The target is the regulatory protein TetR from Parasphaerochaeta coccoides, or possibly one domain of it: MKIDKRITTTRESLKRSLLKIMREEPIFRIAVKDICKRANVSRGTFYLHYRSPYDLLEEIEDELFADIKAVVDKDLGPGPDMVRFFRDILKVLLKHQDTIIVNFSTHGHLRVQATISSLIHDRMVGIWRYEFPDVGFDLLEYAYAFCAGGALGIVNAWGRGGFVENPDDVARLILLLGGGIDTTFAHTKGNWNIRTLQQSEPFHEPQNSPA

The starting binder is a 126-residue nanobody: QVQLVESGGGLVQAGGSLRLSCAASGRTRFIRTMGWFRQAQGKEREFVATIRLKVGITYYTNSVKGRFTISRDDATNTVYLQMNSLKPEDTAIYYCAASEPREGYDYRIPEFYNYWGQGTQVTVSS

Computed backbone of the complex, before any changes:
């Protein structure tokens, strides 16, 4: 059955309208009538598709998350091309830039960032465990936290600057700045803890607890 | 209206596994989220797990991460909770919940959910 183009255009207009209002107002202060007025859509038409502004926002977020999951499934397989992975993630963020801008505003929520990270975490850590089997669990988790936080910081700067840089260049910058992680993994043997990290020696508490 | 029917509860020894099921029927078109809550005797109902149905994204309370898995079979409108490595502290009545989002979207509070099952008892002996 073909989807009516007017219905698809109506949903997109409602989504754009909600996101524009959210740049100025927290979602709990946004009424259906305000969304409908901006979108030039009747309230009856809104309720054909959505129960509330929260329902509309959840659909907007689900579209972003579905696109992120598709990139993870496509690019984070065995032997991944990390430049392509980051470039493709950044292209998704650019496609959804109105959602990303709202998320970084004073009315934004960290939930979107946490969900994106959760979509990536297990695949990325899994790749590292395969490539660096001698690296301990604690180092992999701190490395992920560092890389994810750094990438998020670069994305925030990119977005606040208006997304002007090419996604491929930003992806290469993320990898350039994160390149020290591979060197750290290559020089680390076995388990370590943050208090005893050294360049050339694996970390073991000298106490006799390992059994 | 939406009706939720749980099954799969019972008695199990610590370290064992159970799989709970929740079948949804009725006007399910606007249900966006389904999840599980539990209530131990003398305690408030607490969040266990939830799934965003369209994208399959899941959330868990910290005490069950790595042990419990929520999933959905889209063909049957059924949500599952696979519970592994069960502990006596997991003993509770488990409730299925479903939401059409109205106000707020904190999946962890009961007020987010519009529909509730009758509950199924899970008992974990030491």
């Amino acid at each position: 059955m073909k989807i009516d183009k007017r219905i698809t255009t109506t949903r997109e207009s409602l989504k754009r309208s909600l996101l524009k209002i959210m740049r100025e107002e927290p979602i709990f202060r946004i009424a259906v009538k305000d969304i409908c007025k901006r979108a030039n859509v009747s309230r009856g038409t809104f309720y054909l598709h959505y129960r509330s502004p929260y329902d509309l926002l959840e659909e907007i977020e689900d579209e972003l998350f579905a696109d992120i999951k598709a990139v993870v499934d496509k690019d984070l397989g065995p032997g991944p091309d990390m430049v392509r992975f980051f470039r493709d993630i950044l292209k998704v963020l650019l496609k959804h830039q109105d959602t990303i801008i709202v998320n970084f505003s004073t009315h934004g929520h960290l939930r979107v960032q946490a969900t994106i990270s959760s979509l990536i975490h297990d695949r990325m850590v899994g790749i590292w465990r395969y490539e660096f089997p001698d690296v301990g669990f604690d180092l992999l988790e701190y490395a992920y936290a560092f890389c994810a936080g750094g990438a998020l910081g670069i994305v925030n700067a990119w977005g606040r600057g208006g997304f002007v840089e090419n996604p491929d260049d930003v992806a290469r910058l993320i990898l350039l700045l994160g390149g020290g992680i591979d060197t750290t993994f290559a020089h680390t043997k076995g388990n370590w803890n943050i208090r005893t990290l050294q360049q050339s020696e694996p970390f073991h508490e000298p106490q006799n607890s390992p059994a | 209206q939406v009706q939720l029917v749980e099954s799969g509860g019972g008695l199990v020894q610590a370290g064992g596994s159970l799989r709970l099921s929740c079948a949804a029927s009725g006007r399910t078109r606007f249900i966006r989220t389904m999840g599980w809550f539990r209530q131990a005797q003398g305690k408030e109902r607490e969040f266990v797990a939830t799934i965003r149905l369209k994208v399959g994204i899941t959330y868990y309370t910290n005490s069950v991460k790595g042990r419990f898995t929520i999933s959905r079979d889209d063909a049957t409108n059924t949500v599952y909770l696979q519970m592994n490595s069960l502990k006596p502290e997991d003993t509770a009545i488990y409730y299925c919940a479903a939401s059409e989002p109205r106000e707020g979207y904190d999946y962890r509070i009961p007020e987010f959910y519009n529909y509730w099952g009758q509950g199924t008892q899970v008992t974990v002996s030491s």

The site is mostly helical. It includes a stretch from Tyr47 to Tyr54, with a loop at Tyr50, Arg51 and Ser52; an acidic face bearing Asp55, Glu58, Glu59 and Asp62, followed by Phe65; and a helical stretch from Arg111 to Asp122. Numbering runs sequentially along each chain, without an antibody scheme. All structures and changes in binding are predictions, not measurements.

## Variant 1

In p.Arg102Thr + p.Tyr105Arg, both substitutions fall in CDR3. Arg102 grazes target Ser52 and Tyr54, and Tyr105 grazes target Arg111. The variant outperforms the start in silico and becomes the current lead. Thr102 remains peripheral, while Arg105 packs against target Tyr54 and Leu57 and forms a salt bridge with Glu61. These contacts may outweigh repulsion from nearby Arg111, though neither substitution is tested alone.

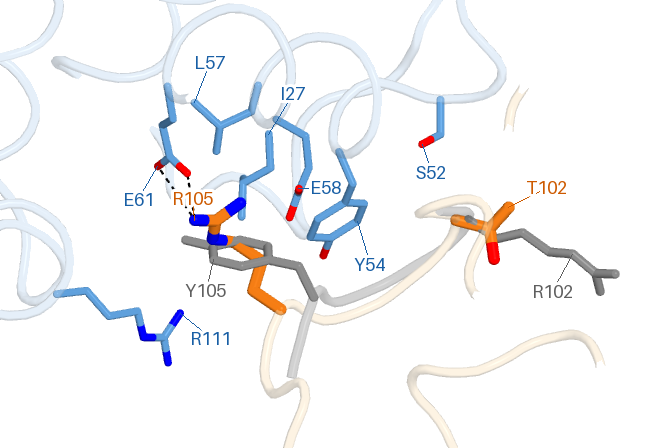
Substitutions p.Arg102Thr + p.Tyr105Arg near target Tyr54, Glu61 and Arg111, with old side chains gray, new ones orange and target residues blue. Throughout, dashed lines are the polar contacts of just the one model drawn; the text follows the consensus of the predictions, so the two can differ.

## Variant 2

Next comes p.Tyr59Trp + p.Pro101Asp. Tyr59 hydrogen-bonds to target Thr115; Pro101 rests on target Tyr54, Asp55 and Glu58, its backbone bonding to Ser52. This is a far poorer predicted binder, with no reliable pose. Aspartate would put negative charge beside two target carboxylates, a plausible cause.

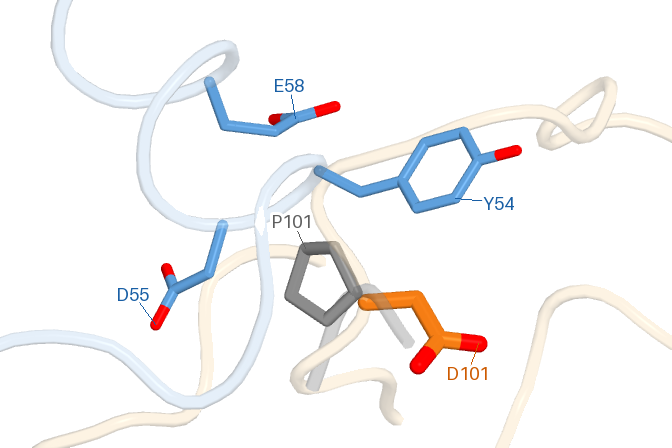
Substitution p.Pro101Asp, overlaid on the earlier pose, with target Tyr54, Asp55 and Glu58.

## Variant 3

With p.Thr102Arg + p.Glu103Arg, two residues that only brush target Tyr54 change. The variant underperforms in silico. Arg103 packs on Tyr54 and Arg102 grazes Glu58, but binder Arg32 loses its salt bridge to Glu59. Extra positive charge evidently need not help near an acidic surface.

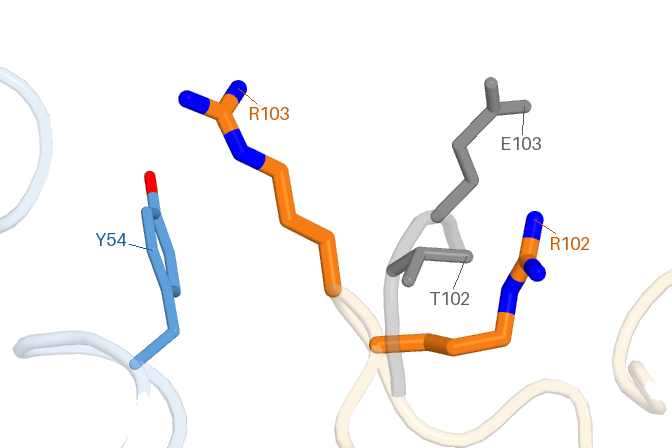
Substitutions p.Thr102Arg + p.Glu103Arg beside target Tyr54, with the old binder overlaid on the new pose.

## Variant 4

The pair p.Phe30Asn + p.Tyr59Phe replaces a CDR1 ring lying against target Tyr50 and Arg51, and a residue hydrogen-bonded to Thr115. Predicted binding is much poorer. Asn30 retains only Arg51, Phe59 packs on Thr115 without a hydroxyl to bond, and binder Arg29 releases the Leu48 backbone. Lost packing and lost hydrogen bonds may both contribute.

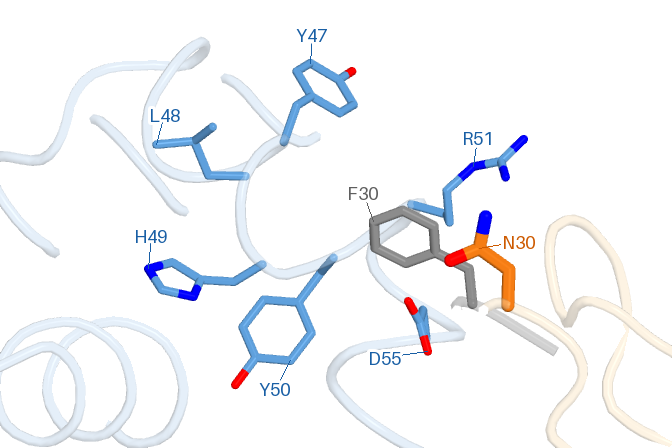
Substitution p.Phe30Asn beside target Tyr50 and Arg51.

## Variant 5

In p.Arg32Asp + p.Arg105Lys, the outgoing arginines both form salt bridges: Arg32 with target Asp55 and Glu59, Arg105 with Glu61. The variant underperforms heavily in silico and cannot be placed confidently. Lysine preserves its position's charge, so the likelier cause is Asp32 turning attraction into repulsion.

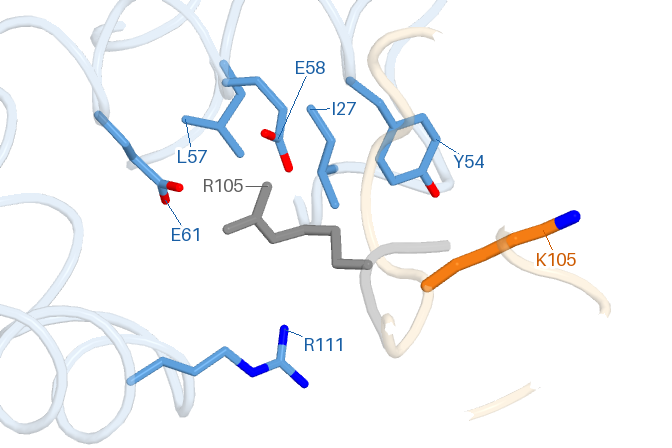
Substitution p.Arg105Lys, overlaid on the earlier pose, with target Tyr54, Glu61 and Arg111.

## Variant 6

Here p.Phe30Met + p.Gly104Phe alters the ring against target Tyr50 and Arg51, and a glycine skimming Tyr54. A far poorer predicted binder results. Met30 keeps Arg51 alone, Phe104 finds no lasting partner, and salt bridges to target Glu59 and Glu61 disappear. Flexible methionine may replace a flat ring poorly.

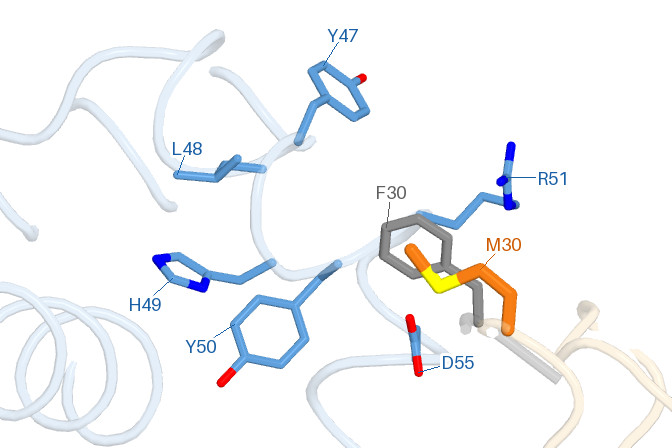
Substitution p.Phe30Met beside target Tyr50 and Arg51.

## Variant 7

Before p.Lys54Ala + p.Glu103Phe, CDR2 residue Lys54 leans on target Asp62, and Glu103 scarcely reaches target Tyr54. The variant is a poorer predicted binder. Ala54 still touches Asp62, and Phe103 adds little contact. Removing positive charge beside the acidic helix may account for the decline.

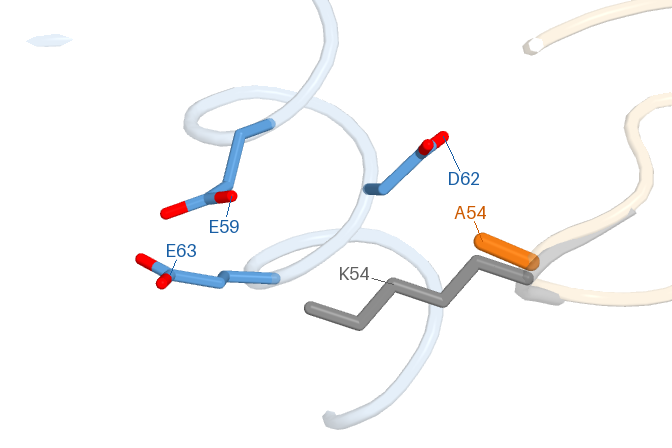
Substitution p.Lys54Ala near target Glu59, Asp62 and Glu63.

## Variant 8

Now p.Lys54Arg + p.Gly104Trp changes the lysine on target Asp62 and the glycine near target Tyr54. This variant outperforms the current lead in silico and replaces it. In a shifted pose, Arg54 bridges target Asp55 and Glu59, while Trp104 packs against Tyr54, Leu57, His109 and Arg111. Binder Arg32 trades Glu59 for the His49 backbone, and framework Lys65 pairs with target Asp122. Arginine's broad charged group and tryptophan's large surface could both help.

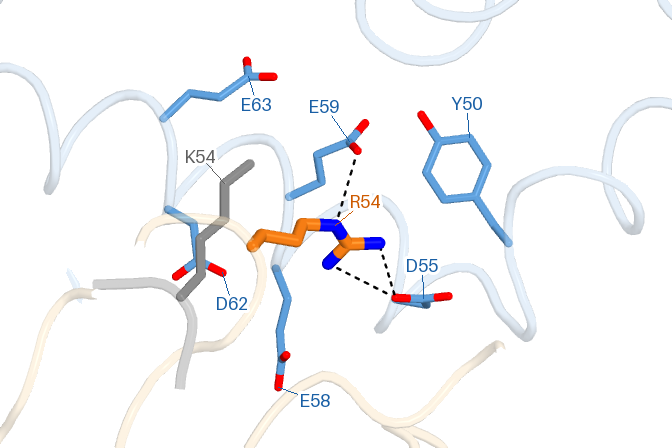
Substitution p.Lys54Arg among target Asp55, Glu58, Glu59 and Asp62.

## Variant 9

The substitutions p.Arg54Lys + p.Thr102Arg affect the arginine bridging target Asp55 and Glu59, and the threonine grazing Ser52 and Tyr54. The result is a much poorer predicted binder. Lys54 only skims Glu59 and Asp62, and Arg102 approaches target Arg51. Lost salt bridges and added repulsion are both plausible reasons.

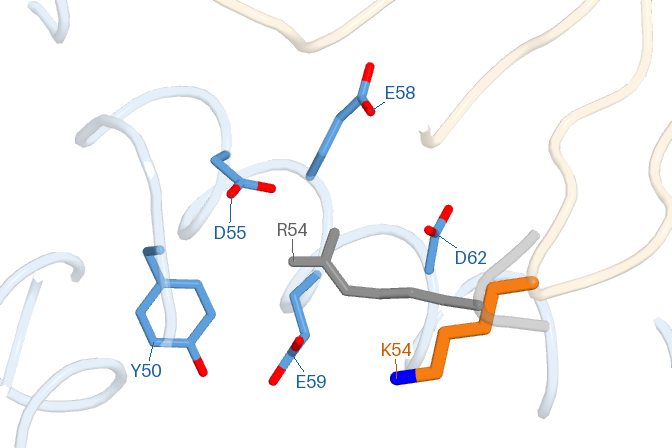
Substitution p.Arg54Lys near target Asp55, Glu59 and Asp62.

## Variant 10

In p.Arg32Met + p.Pro101Val, both original residues touch target Asp55. Arg32 also bonds to the His49 backbone, and Pro101 covers Tyr54 and Glu58. In silico the variant underperforms badly, yielding no dependable pose. Methionine cannot form a salt bridge, and valine lacks proline's backbone constraint; either could matter.

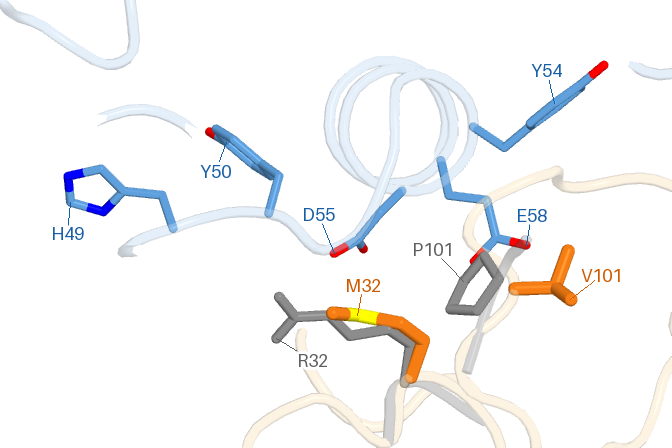
Substitutions p.Arg32Met + p.Pro101Val, overlaid on the earlier pose, with target His49, Tyr54, Asp55 and Glu58.

## Variant 11

With p.Thr102Met + p.Glu103Met, the peripheral threonine changes alongside a glutamate now packed on target Tyr54. Predicted binding is far poorer. Met102 has no stable partner, Met103 retains Tyr54, and binder Arg54 gains interactions with Asp55 and Glu58. The contacts do not explain this outcome.

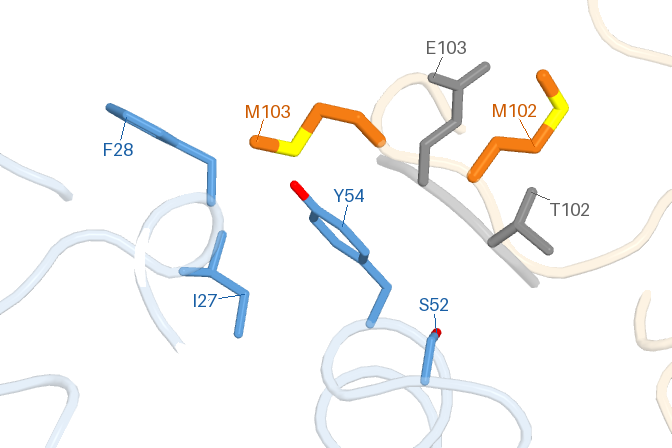
Substitutions p.Thr102Met + p.Glu103Met near target Ser52 and Tyr54.

## Variant 12

The pair p.Arg29Tyr + p.Tyr59Val replaces residues that bond to the target's Leu48 backbone and pack on Thr115, respectively. It underperforms in silico. Tyr29 bonds to target Arg11 and rests on His49, but Val59 loses steady contact, and binder Glu103 leaves Tyr54. The new contacts apparently fail to compensate.

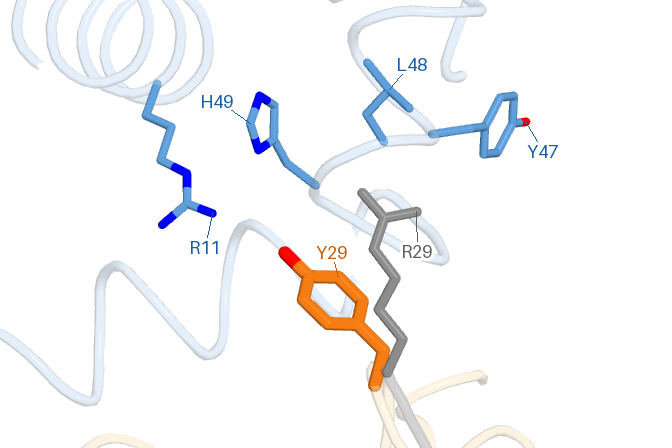
Substitution p.Arg29Tyr near target Arg11, Leu48 and His49.

## Variant 13

In p.Arg29Pro + p.Phe30Asn, the neighbors holding the target's Leu48 backbone, Tyr50 and Arg51 change together. This is a far poorer predicted binder. Pro29 makes no lasting contact, and although Asn30 hydrogen-bonds to Arg51, the pose shifts and binder Arg54 loses its Asp55 salt bridge. CDR1 may help position the whole binder.

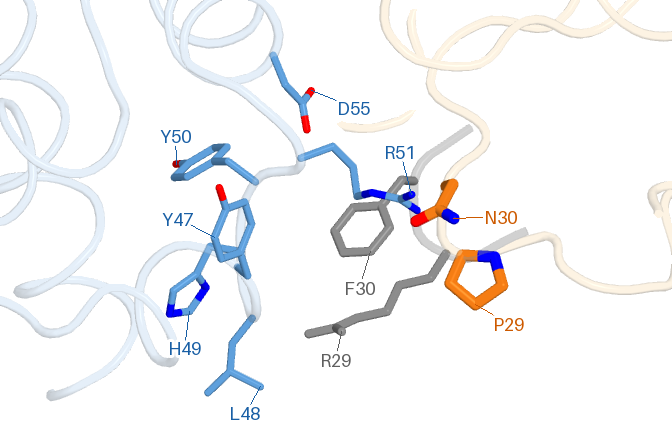
Substitutions p.Arg29Pro + p.Phe30Asn along target Tyr47 to Arg51.

## Variant 14

Next is p.Arg27Lys + p.Arg105Tyr. Arg27 has no steady partner, and Arg105 now bonds to target Arg111 through its backbone. The variant is a better predicted binder and becomes the current lead. Lys27 stays free and Tyr105 packs on Arg111, though Trp104 loses Tyr54 and Arg111, and Pro101 its Ser52 bond. With Arg105 no longer bridging Glu61, a neutral ring may suit the positive neighbor better.

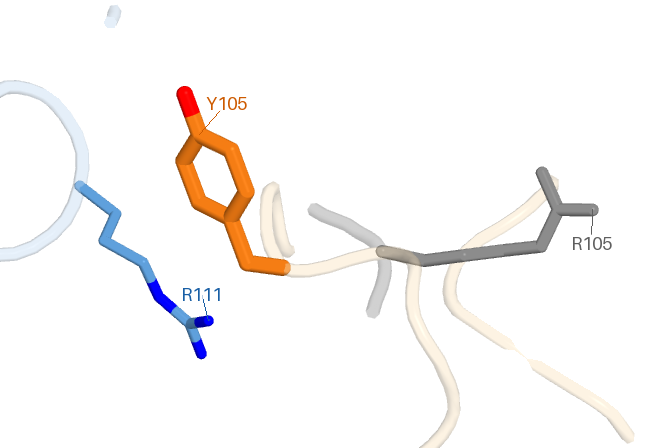
Substitution p.Arg105Tyr beside target Arg111.

## Variant 15

The substitutions p.Tyr59Ile + p.Tyr105Lys remove rings resting on target Leu119 and Arg111, respectively. The variant performs about equally in silico, so the current lead stays. Ile59 brushes Thr115, Ser118 and Leu119, while backbone bonds form from Lys105 to Arg111 and from Pro101 to Ser52. These may offset the lost packing.

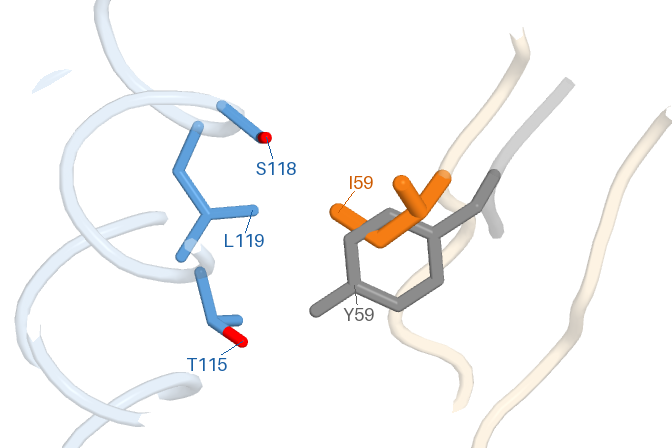
Substitution p.Tyr59Ile near target Thr115, Ser118 and Leu119.

## Variant 16

In p.Arg32Tyr + p.Asp106Gln, Arg32 starts out holding target Asp55 and the His49 backbone, whereas Asp106 has no regular contact. The variant underperforms severely in silico, without a trustworthy pose. Losing the salt bridge is the likelier cause, consistent with the other substitutions of Arg32.

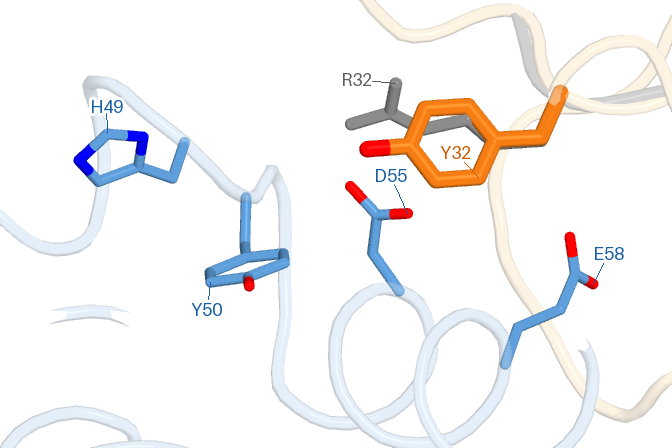
Substitution p.Arg32Tyr, overlaid on the earlier pose, with target His49, Asp55 and Glu58.

## Variant 17

With p.Pro101Ala + p.Tyr105Asn, the proline on target Tyr54, Asp55 and Glu58 changes together with the ring on Arg111. Predicted binding is far poorer, and no convincing pose emerges. Position 105 has tolerated other residues, so suspicion falls on losing proline's shape and rigidity.

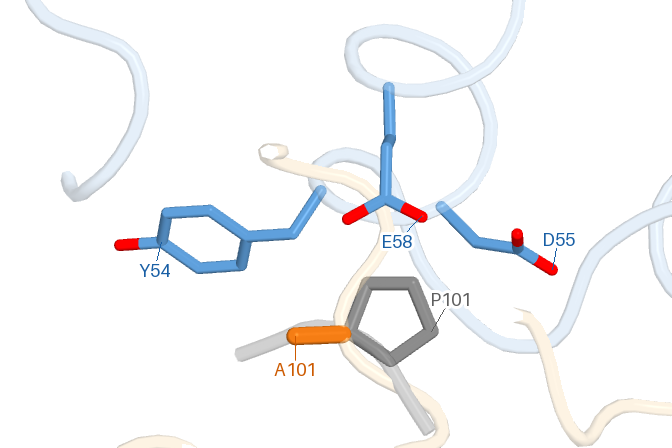
Substitution p.Pro101Ala, overlaid on the earlier pose, with target Tyr54, Asp55 and Glu58.

## The resulting design

Variant 14 is the best overall, a far better predicted binder than the start, with a confidently modelled interface. It carries p.Arg27Lys + p.Lys54Arg + p.Arg102Thr + p.Gly104Trp, position 105 having returned to tyrosine.

Its sequence is: QVQLVESGGGLVQAGGSLRLSCAASGKTRFIRTMGWFRQAQGKEREFVATIRLRVGITYYTNSVKGRFTISRDDATNTVYLQMNSLKPEDTAIYYCAASEPTEWYDYRIPEFYNYWGQGTQVTVSS

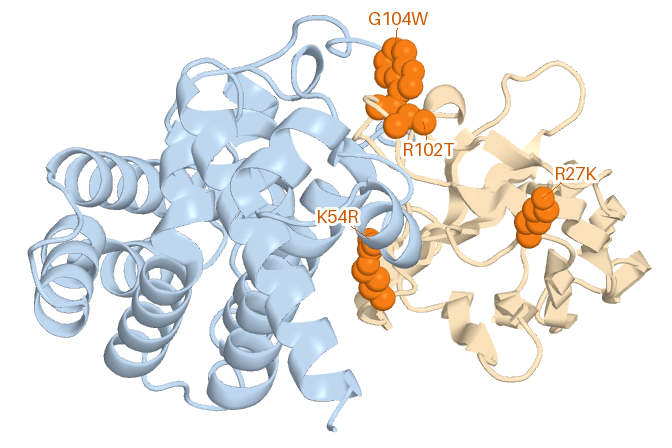
The final complex, with the target pale blue, the binder pale orange and side chains differing from the start as orange spheres.

Since every variant changes two residues, preferences at single positions remain inferences. The predictions favor arginines at binder positions 32, 52 and 54, pairing with the target's Asp55, Glu58, Glu59 and Asp62, although Arg52 is never varied. They also favor proline at 101 against target Tyr54, Asp55 and Glu58, and phenylalanine at 30 against Tyr50 and Arg51, with binder Arg29 bonding to the target backbone nearby.

Within CDR3, the favored combination is a small threonine at 102, glutamate at 103 and tryptophan at 104. Positions 59 and 105 appear more tolerant, with tyrosines packing on target Leu119 and Arg111. The predictions argue against replacing binder Arg32, Pro101 or Phe30, placing acidic residues against the acidic helix, or putting long side chains at 102.